Biochemist: The target is a Cro/Cl family transcriptional regulator from Comamonadaceae.

Target sequence: MKHAAFAKRASTEAGGPTALARALGKSPSEISQWISGRRPIPAACAASLEKLTSVTRQDLFPDQYTQIWPELAQPSTPGKEVGND

Starting nanobody, numbered sequentially like the target: QVQLVESGGGSVQAGGSLRLSCAASGSTSILLSMGWFRQAPGKEREGVAALTTASGKTYYADSVKGRFTVSLDNAKNTVYLQMNSLKPEDTALYYCAAGRGFKVRELRREDFDYWGQGTQVTVSA

Here is the predicted structure of the unmutated complex.
Amino acid sequence: MKHAAFAKRASTEAGGPTALARALGKSPSEISQWISGRRPIPAACAASLEKLTSVTRQDLFPDQYTQIWPELAQPSTPGKEVGND
Amino acid sequence: QVQLVESGGGSVQAGGSLRLSCAASGSTSILLSMGWFRQAPGKEREGVAALTTASGKTYYADSVKGRFTVSLDNAKNTVYLQMNSLKPEDTALYYCAAGRGFKVRELRREDFDYWGQGTQVTVSA
Repeated sequence: MKHAAFAKRASTEAGGPTALARALGKSPSEISQWISGRRPIPAACAASLEKLTSVTRQDLFPDQYTQIWPELAQPSTPGKEVGND
Repeated sequence: QVQLVESGGGSVQAGGSLRLSCAASGSTSILLSMGWFRQAPGKEREGVAALTTASGKTYYADSVKGRFTVSLDNAKNTVYLQMNSLKPEDTALYYCAAGRGFKVRELRREDFDYWGQGTQVTVSA
């Protein structure tokens, strides 16, 4: 449900569903299914959408994004580089 | 791998016009946005104008609306900035920028991935 609104926002930013589909390597029909609410946006597409548009992984998966992307769970700096010193 | 080369800068009196050009080379098919930023002495770099390459939709800073026009020649991979009715406040180093996303409306420097060396525009009173 909320995915449809985010898909529409992303599509509008790209200049239409065809342009968004081309940027994501998807068909226009897949984008239209997201916009209509017939299918949710897959988690596998969320990082690409975030790079390309204002829609974030947290927008798409507000309750699950830290489980899907554990690096986003840390309020502090990610773990120190493994090494001497 | 993308290179951006600006040209067309120079000195002009207030009220005058200049046209900047920025030629993109290398892997230009990945570019989804192009635009212009400027930095005046003692100030931070600010967005001037940008467009998305697929739709051609343009965005302008309020300070240049009605005076500046950004345009794209896709065949030449070249973005232009037509600057009319120039004011001394427009004096700055102008940078071409290009990005791999559609986030251009806010004219934020972090939304652009590639940068040119800059071309100086000086507007005397």

Structural biologist: All structures and binding changes here are computed predictions, not measurements.

Biochemist: The first mutant is R100L/F102L, in the binder's CDR3. The starting design has no reliable pose, so neither residue has an assignable contact. Is affinity expected to increase?

Structural biologist: No, a decrease is expected. The mutant cannot be placed reliably either, so contacts offer no explanation. The starting design remains the current lead.

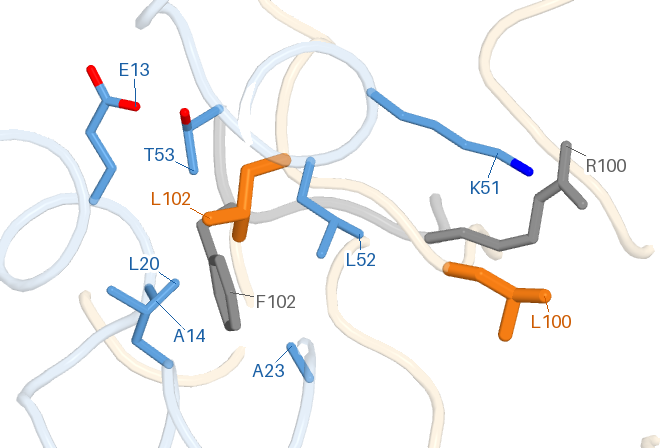
R100L/F102L near target A14, L20, A23 and L52, with old side chains gray, new ones orange and target residues blue. In every panel, a dashed line is a polar contact in that particular model; the discussion ignores those that don't recur across predictions.

Biochemist: F102E/D113W adds an acid and a large aromatic to CDR3, again with no contacts to go on. Would you class it as affinity-enhancing, affinity-reducing or neutral?

Structural biologist: Affinity-reducing, in the prediction. The pose stays uncertain, and the two effects cannot be separated.

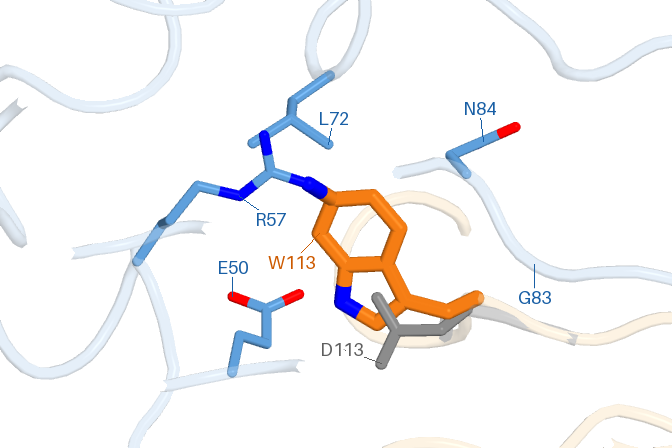
D113W with target E50, R57 and L72, the old binder overlaid on the new pose.

Biochemist: L32I/K103Q reshapes a CDR1 side chain and removes a CDR3 charge, neither with a known partner. Is predicted binding lower or higher?

Structural biologist: Lower. No dependable arrangement emerges to show why.

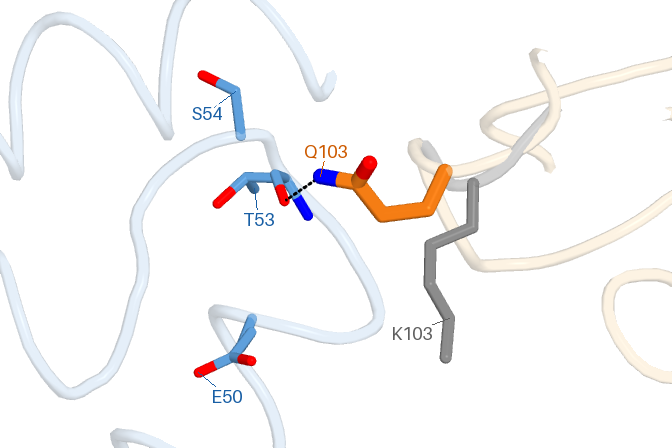
K103Q with target E50, T53 and S54, the old binder overlaid on the new pose.

Biochemist: L32E/G101K/F102K puts charges in CDR1 and CDR3, where contacts are still undefined. Does it strengthen or weaken the modelled complex?

Structural biologist: It weakens it. Charges are costly to bury, but without a credible pose that is only a guess at the cause.

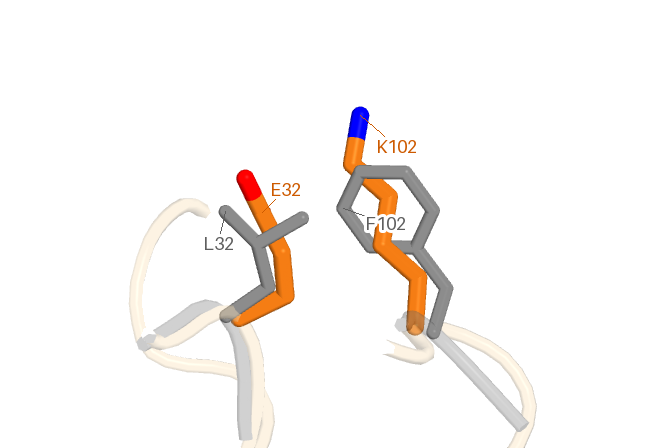
L32E/F102K, the old binder overlaid on the new pose, with no target residue close enough to draw.

Biochemist: F102Y/D113E keeps the aromatic and the acid in CDR3, whose partners remain unknown. Is an increase in affinity expected?

Structural biologist: No, a decrease. Even these conservative mutations do worse than the start, and the binding mode is unresolved.

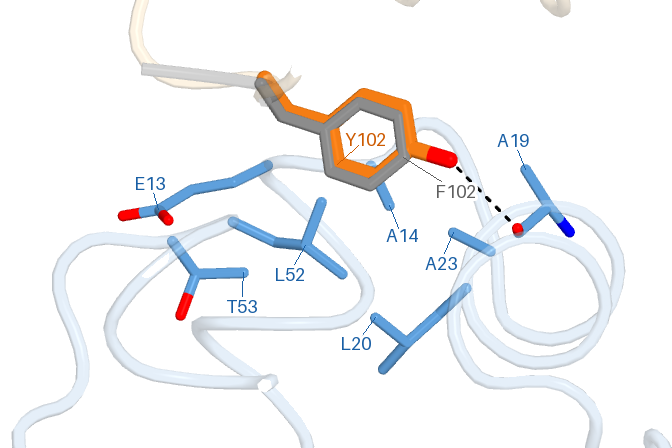
F102Y with target A14, L20, A23 and L52.

Biochemist: S55N/R100E enlarges a polar CDR2 residue and reverses a CDR3 charge, neither with an established contact. How would you classify it?

Structural biologist: Neutral, with predicted binding about the same. The pose is still uncertain, so this says little about either position, and we keep the starting design.

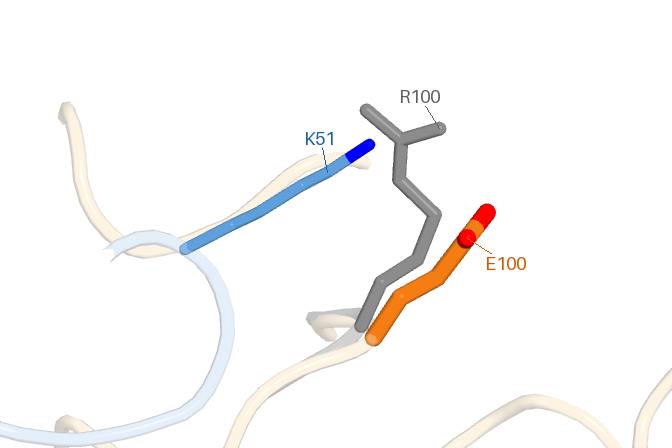
R100E with target K51.

Biochemist: T52I/G101A adds nonpolar bulk to CDR2 and CDR3, at positions with no assigned partners. Is modelled binding lower or higher?

Structural biologist: Much higher, and a credible pose appears. Binder I52 grazes target E13 and A14, while A101 rests against target L52. Isoleucine may suit the small nonpolar A14, and alanine adds a methyl group while restricting a flexible loop, but neither can be credited alone. This becomes the current lead.

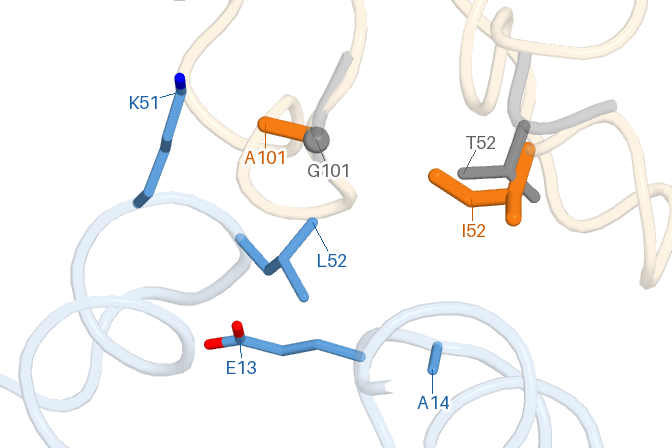
T52I/G101A with target E13, A14, K51 and L52.

Biochemist: Next is A54L/F102M. In the binder's CDR2, A54 only brushes target A19. F102 lies against target E13, A14, L20, A23 and L52, and its backbone hydrogen-bonds to that of L52. Is the predicted complex strengthened or weakened?

Structural biologist: Greatly strengthened, so both mutations join the current lead. L54 reaches across target A19, R22 and A23. M102 keeps the backbone bond and the packing with A14, L20 and A23. Elsewhere, binder I52 now sits firmly on target A14, S55 hydrogen-bonds to the A14 backbone, and K57 meets target G15.

Leucine probably covers helical surface that alanine could hardly reach, and flexible methionine may fit the nonpolar patch more easily than a rigid ring, letting CDR2 settle. Their separate shares are unknown.

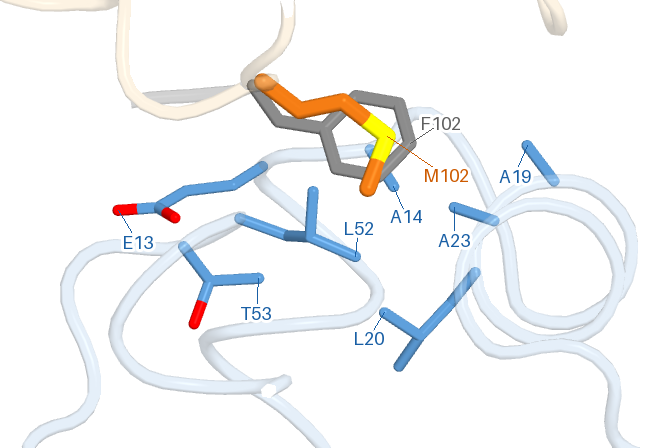
F102M with target A14, L20, A23 and L52.

Biochemist: Now A101I/M102E/K103H. A101 touches target L52, and M102 occupies that nonpolar patch. K103 contacts target T53, hydrogen-bonds to the E50 backbone, and makes a backbone-to-backbone bond with L52. Should we expect higher affinity?

Structural biologist: No, a large decrease is expected, with no reliable pose left. Glutamate would plausibly be uncomfortable among alanines and leucines, histidine lacks lysine's reach, and isoleucine may crowd the loop. Any of them could be responsible.

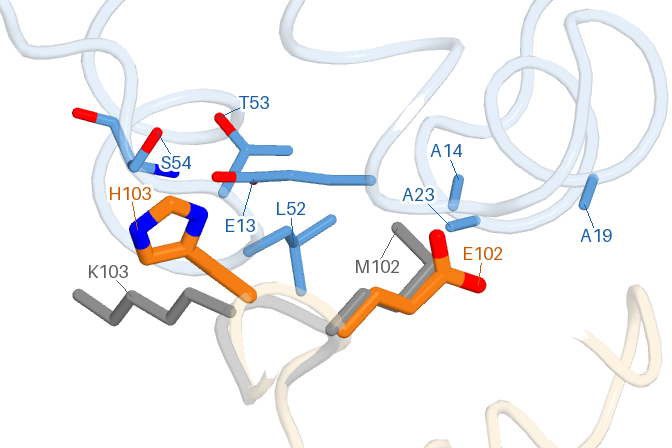
M102E/K103H with target A14, A23, L52 and T53, overlaid on the earlier pose.

Biochemist: Consider L32Y/S55F/Y59L. Binder L32 skims target A23 and L52. S55 bonds to the A14 backbone and touches G15, and Y59, also in CDR2, bonds to the target's E13 backbone. Enhancing, reducing or neutral?

Structural biologist: Strongly affinity-reducing in the model, and the binder can no longer be placed with confidence. Two hydroxyl groups disappear from positions that hydrogen-bond to the target, which may be the cost. The new rings at 32 and 55 could also be too large.

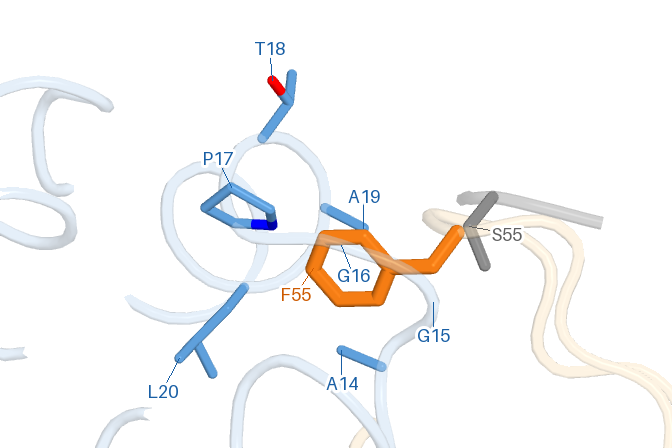
S55F with target A14, G15 and A19, overlaid on the earlier pose.

Biochemist: L54A/Y59K shortens the leucine covering target A19, R22 and A23, and replaces the tyrosine bonded to the E13 backbone. Is predicted binding lower or higher?

Structural biologist: Far lower, and the pose becomes uncertain. Alanine presumably gives up the helix packing, while flexible lysine may not reproduce tyrosine's bond. An earlier lead held a pose with A54, so that reversal alone may not explain the loss.

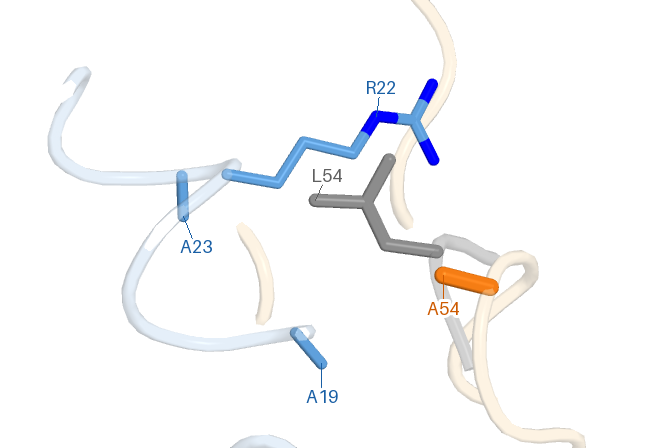
L54A with target A19, R22 and A23.

Biochemist: L32I/A101I places isoleucines where binder L32 lightly touches target A23 and L52, and where A101 meets that same L52. Does the modelled complex strengthen or weaken?

Structural biologist: It weakens sharply and loses its defined pose. Both mutants carrying A101I fare badly, suggesting little room for a branched side chain there. It never appears alone, though, and L32I also occurs in an earlier mutant with a predicted decrease.

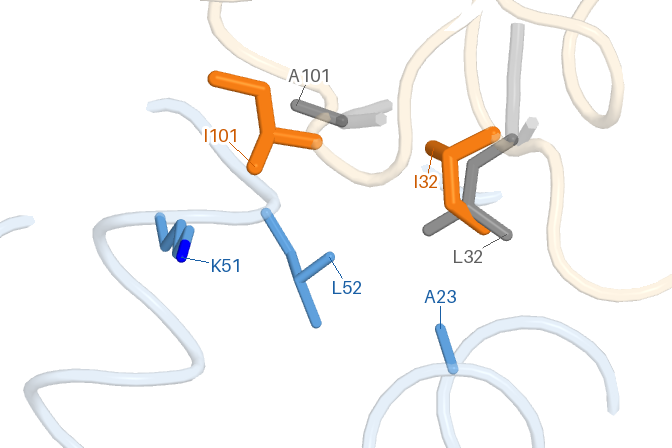
L32I/A101I with target A23, K51 and L52.

Biochemist: I52R/S55G changes two binder residues facing target A14: I52 packs against it, while S55 bonds to its backbone and touches G15. Is affinity expected to rise?

Structural biologist: No, it is expected to fall steeply, with no trustworthy pose. Arginine brings a long, charged side chain to a small nonpolar contact, and glycine has no hydroxyl, so both contacts with A14 probably suffer.

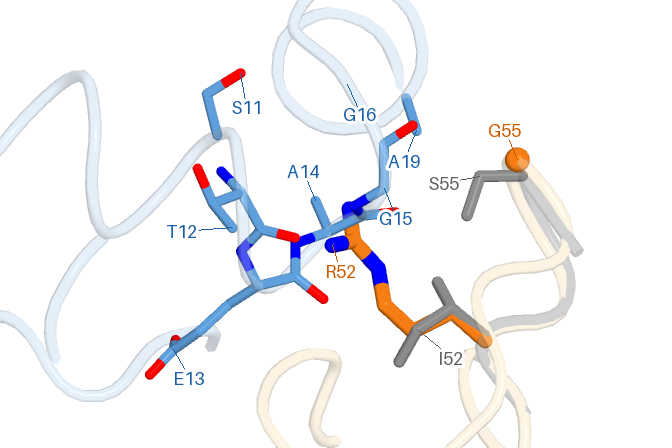
I52R/S55G with target E13, A14 and G15, overlaid on the earlier pose.

Biochemist: In K57D/Y59N, the binder's lysine rests on target G15 and its tyrosine bonds to the E13 backbone. Which class does this mutant fall in?

Structural biologist: Affinity-reducing, by a wide predicted margin, and its placement is uncertain. Both replacements are shorter and may fail to reach the target. Aspartate might also be repelled by target E13. Every mutant replacing Y59 does poorly, though each carries other mutations.

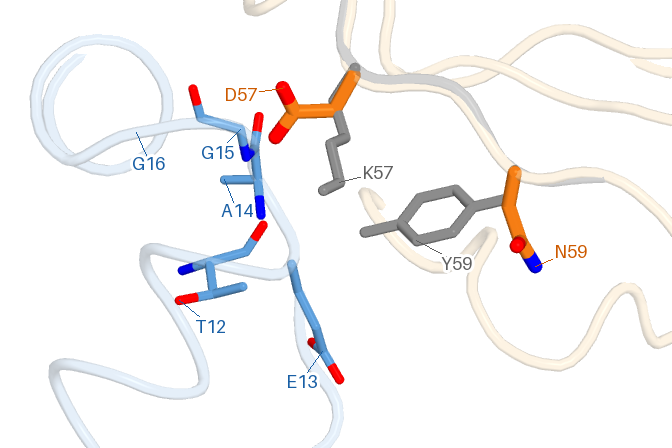
K57D/Y59N with target E13, A14 and G15, overlaid on the earlier pose.

Biochemist: L54R/S55I replaces the leucine on target A19, R22 and A23, and the serine at A14 and G15. Is computed binding lower or higher?

Structural biologist: Much lower, without a dependable pose. The new arginine could repel target R22, and isoleucine cannot offer serine's side-chain hydrogen bond. Phenylalanine, glycine and isoleucine at binder position 55 all accompany large losses, consistent with a need for a small polar group.

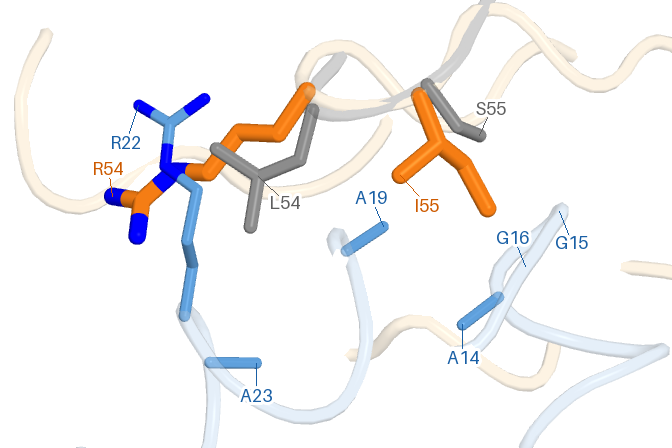
L54R/S55I with target G15, A19, R22 and A23, overlaid on the earlier pose.

Biochemist: A101S/V104A/D111N lies entirely in CDR3. A101 contacts target L52, while V104 and D111 have no lasting contact with the target. Does it strengthen or weaken the predicted complex?

Structural biologist: It strengthens it, and becomes the current lead. S101 still sits against target L52. K103 gains packing with L52 but loses their backbone-to-backbone bond, and A104 and N111 still make no persistent contact. Serine is probably small enough for the spot, and the loop may adjust slightly, but the contacts do not clearly explain the gain or single out a mutation.

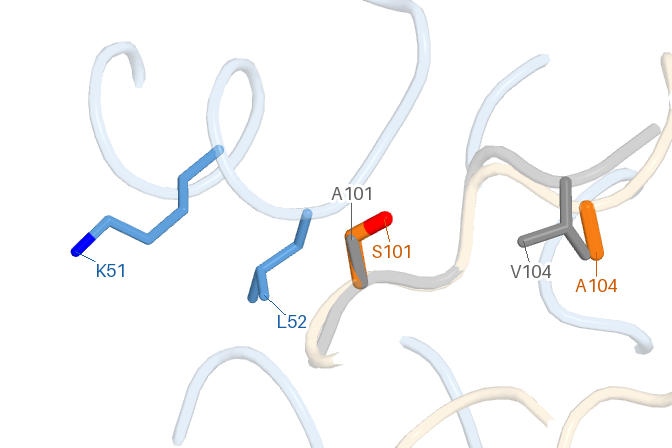
A101S/V104A with target K51 and L52.

Biochemist: Which design is best overall, and what does this target want from a binder?

Structural biologist: The best carries T52I/A54L/G101S/F102M/V104A/D111N. It has a confidently modelled interface and is predicted to bind far better than the start.

Final sequence: QVQLVESGGGSVQAGGSLRLSCAASGSTSILLSMGWFRQAPGKEREGVAALITLSGKTYYADSVKGRFTVSLDNAKNTVYLQMNSLKPEDTALYYCAAGRSMKARELRRENFDYWGQGTQVTVSA

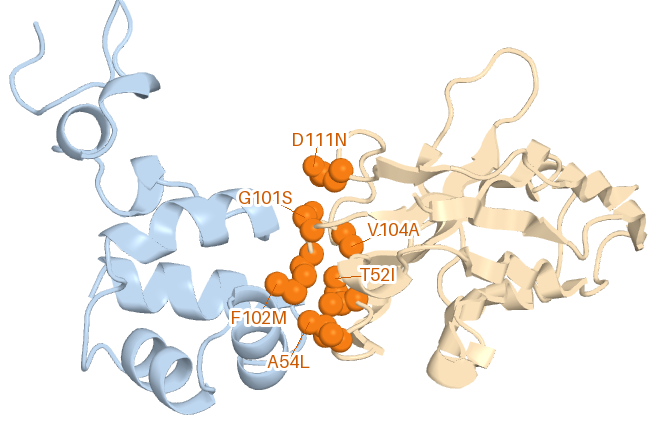
The whole final complex, with the target pale blue, the binder pale orange and side chains that differ from the start as orange spheres.

Structural biologist: The predictions favor nonpolar side chains against the target's helices, bordered by hydrogen bonds to its backbone. In CDR2, that means aliphatic I52 on target A14 and L54 across A19, R22 and A23. Small, polar S55 and long, aromatic Y59 bond to the backbones of A14 and E13, while K57 reaches G15.

In CDR3, they favor a small residue at 101, serine or alanine, against target L52. Flexible, nonpolar M102 covers A14, L20 and A23 and pairs its backbone with L52. The long K103 bonds to the E50 backbone and lies along L52 and T53.

They disfavor charges at binder positions 52, 54 and 102, bulk at 101, losing the hydroxyls at 55 and 59, and shortening 54 or 57. Every mutant combines mutations, so these preferences for individual positions remain inferences.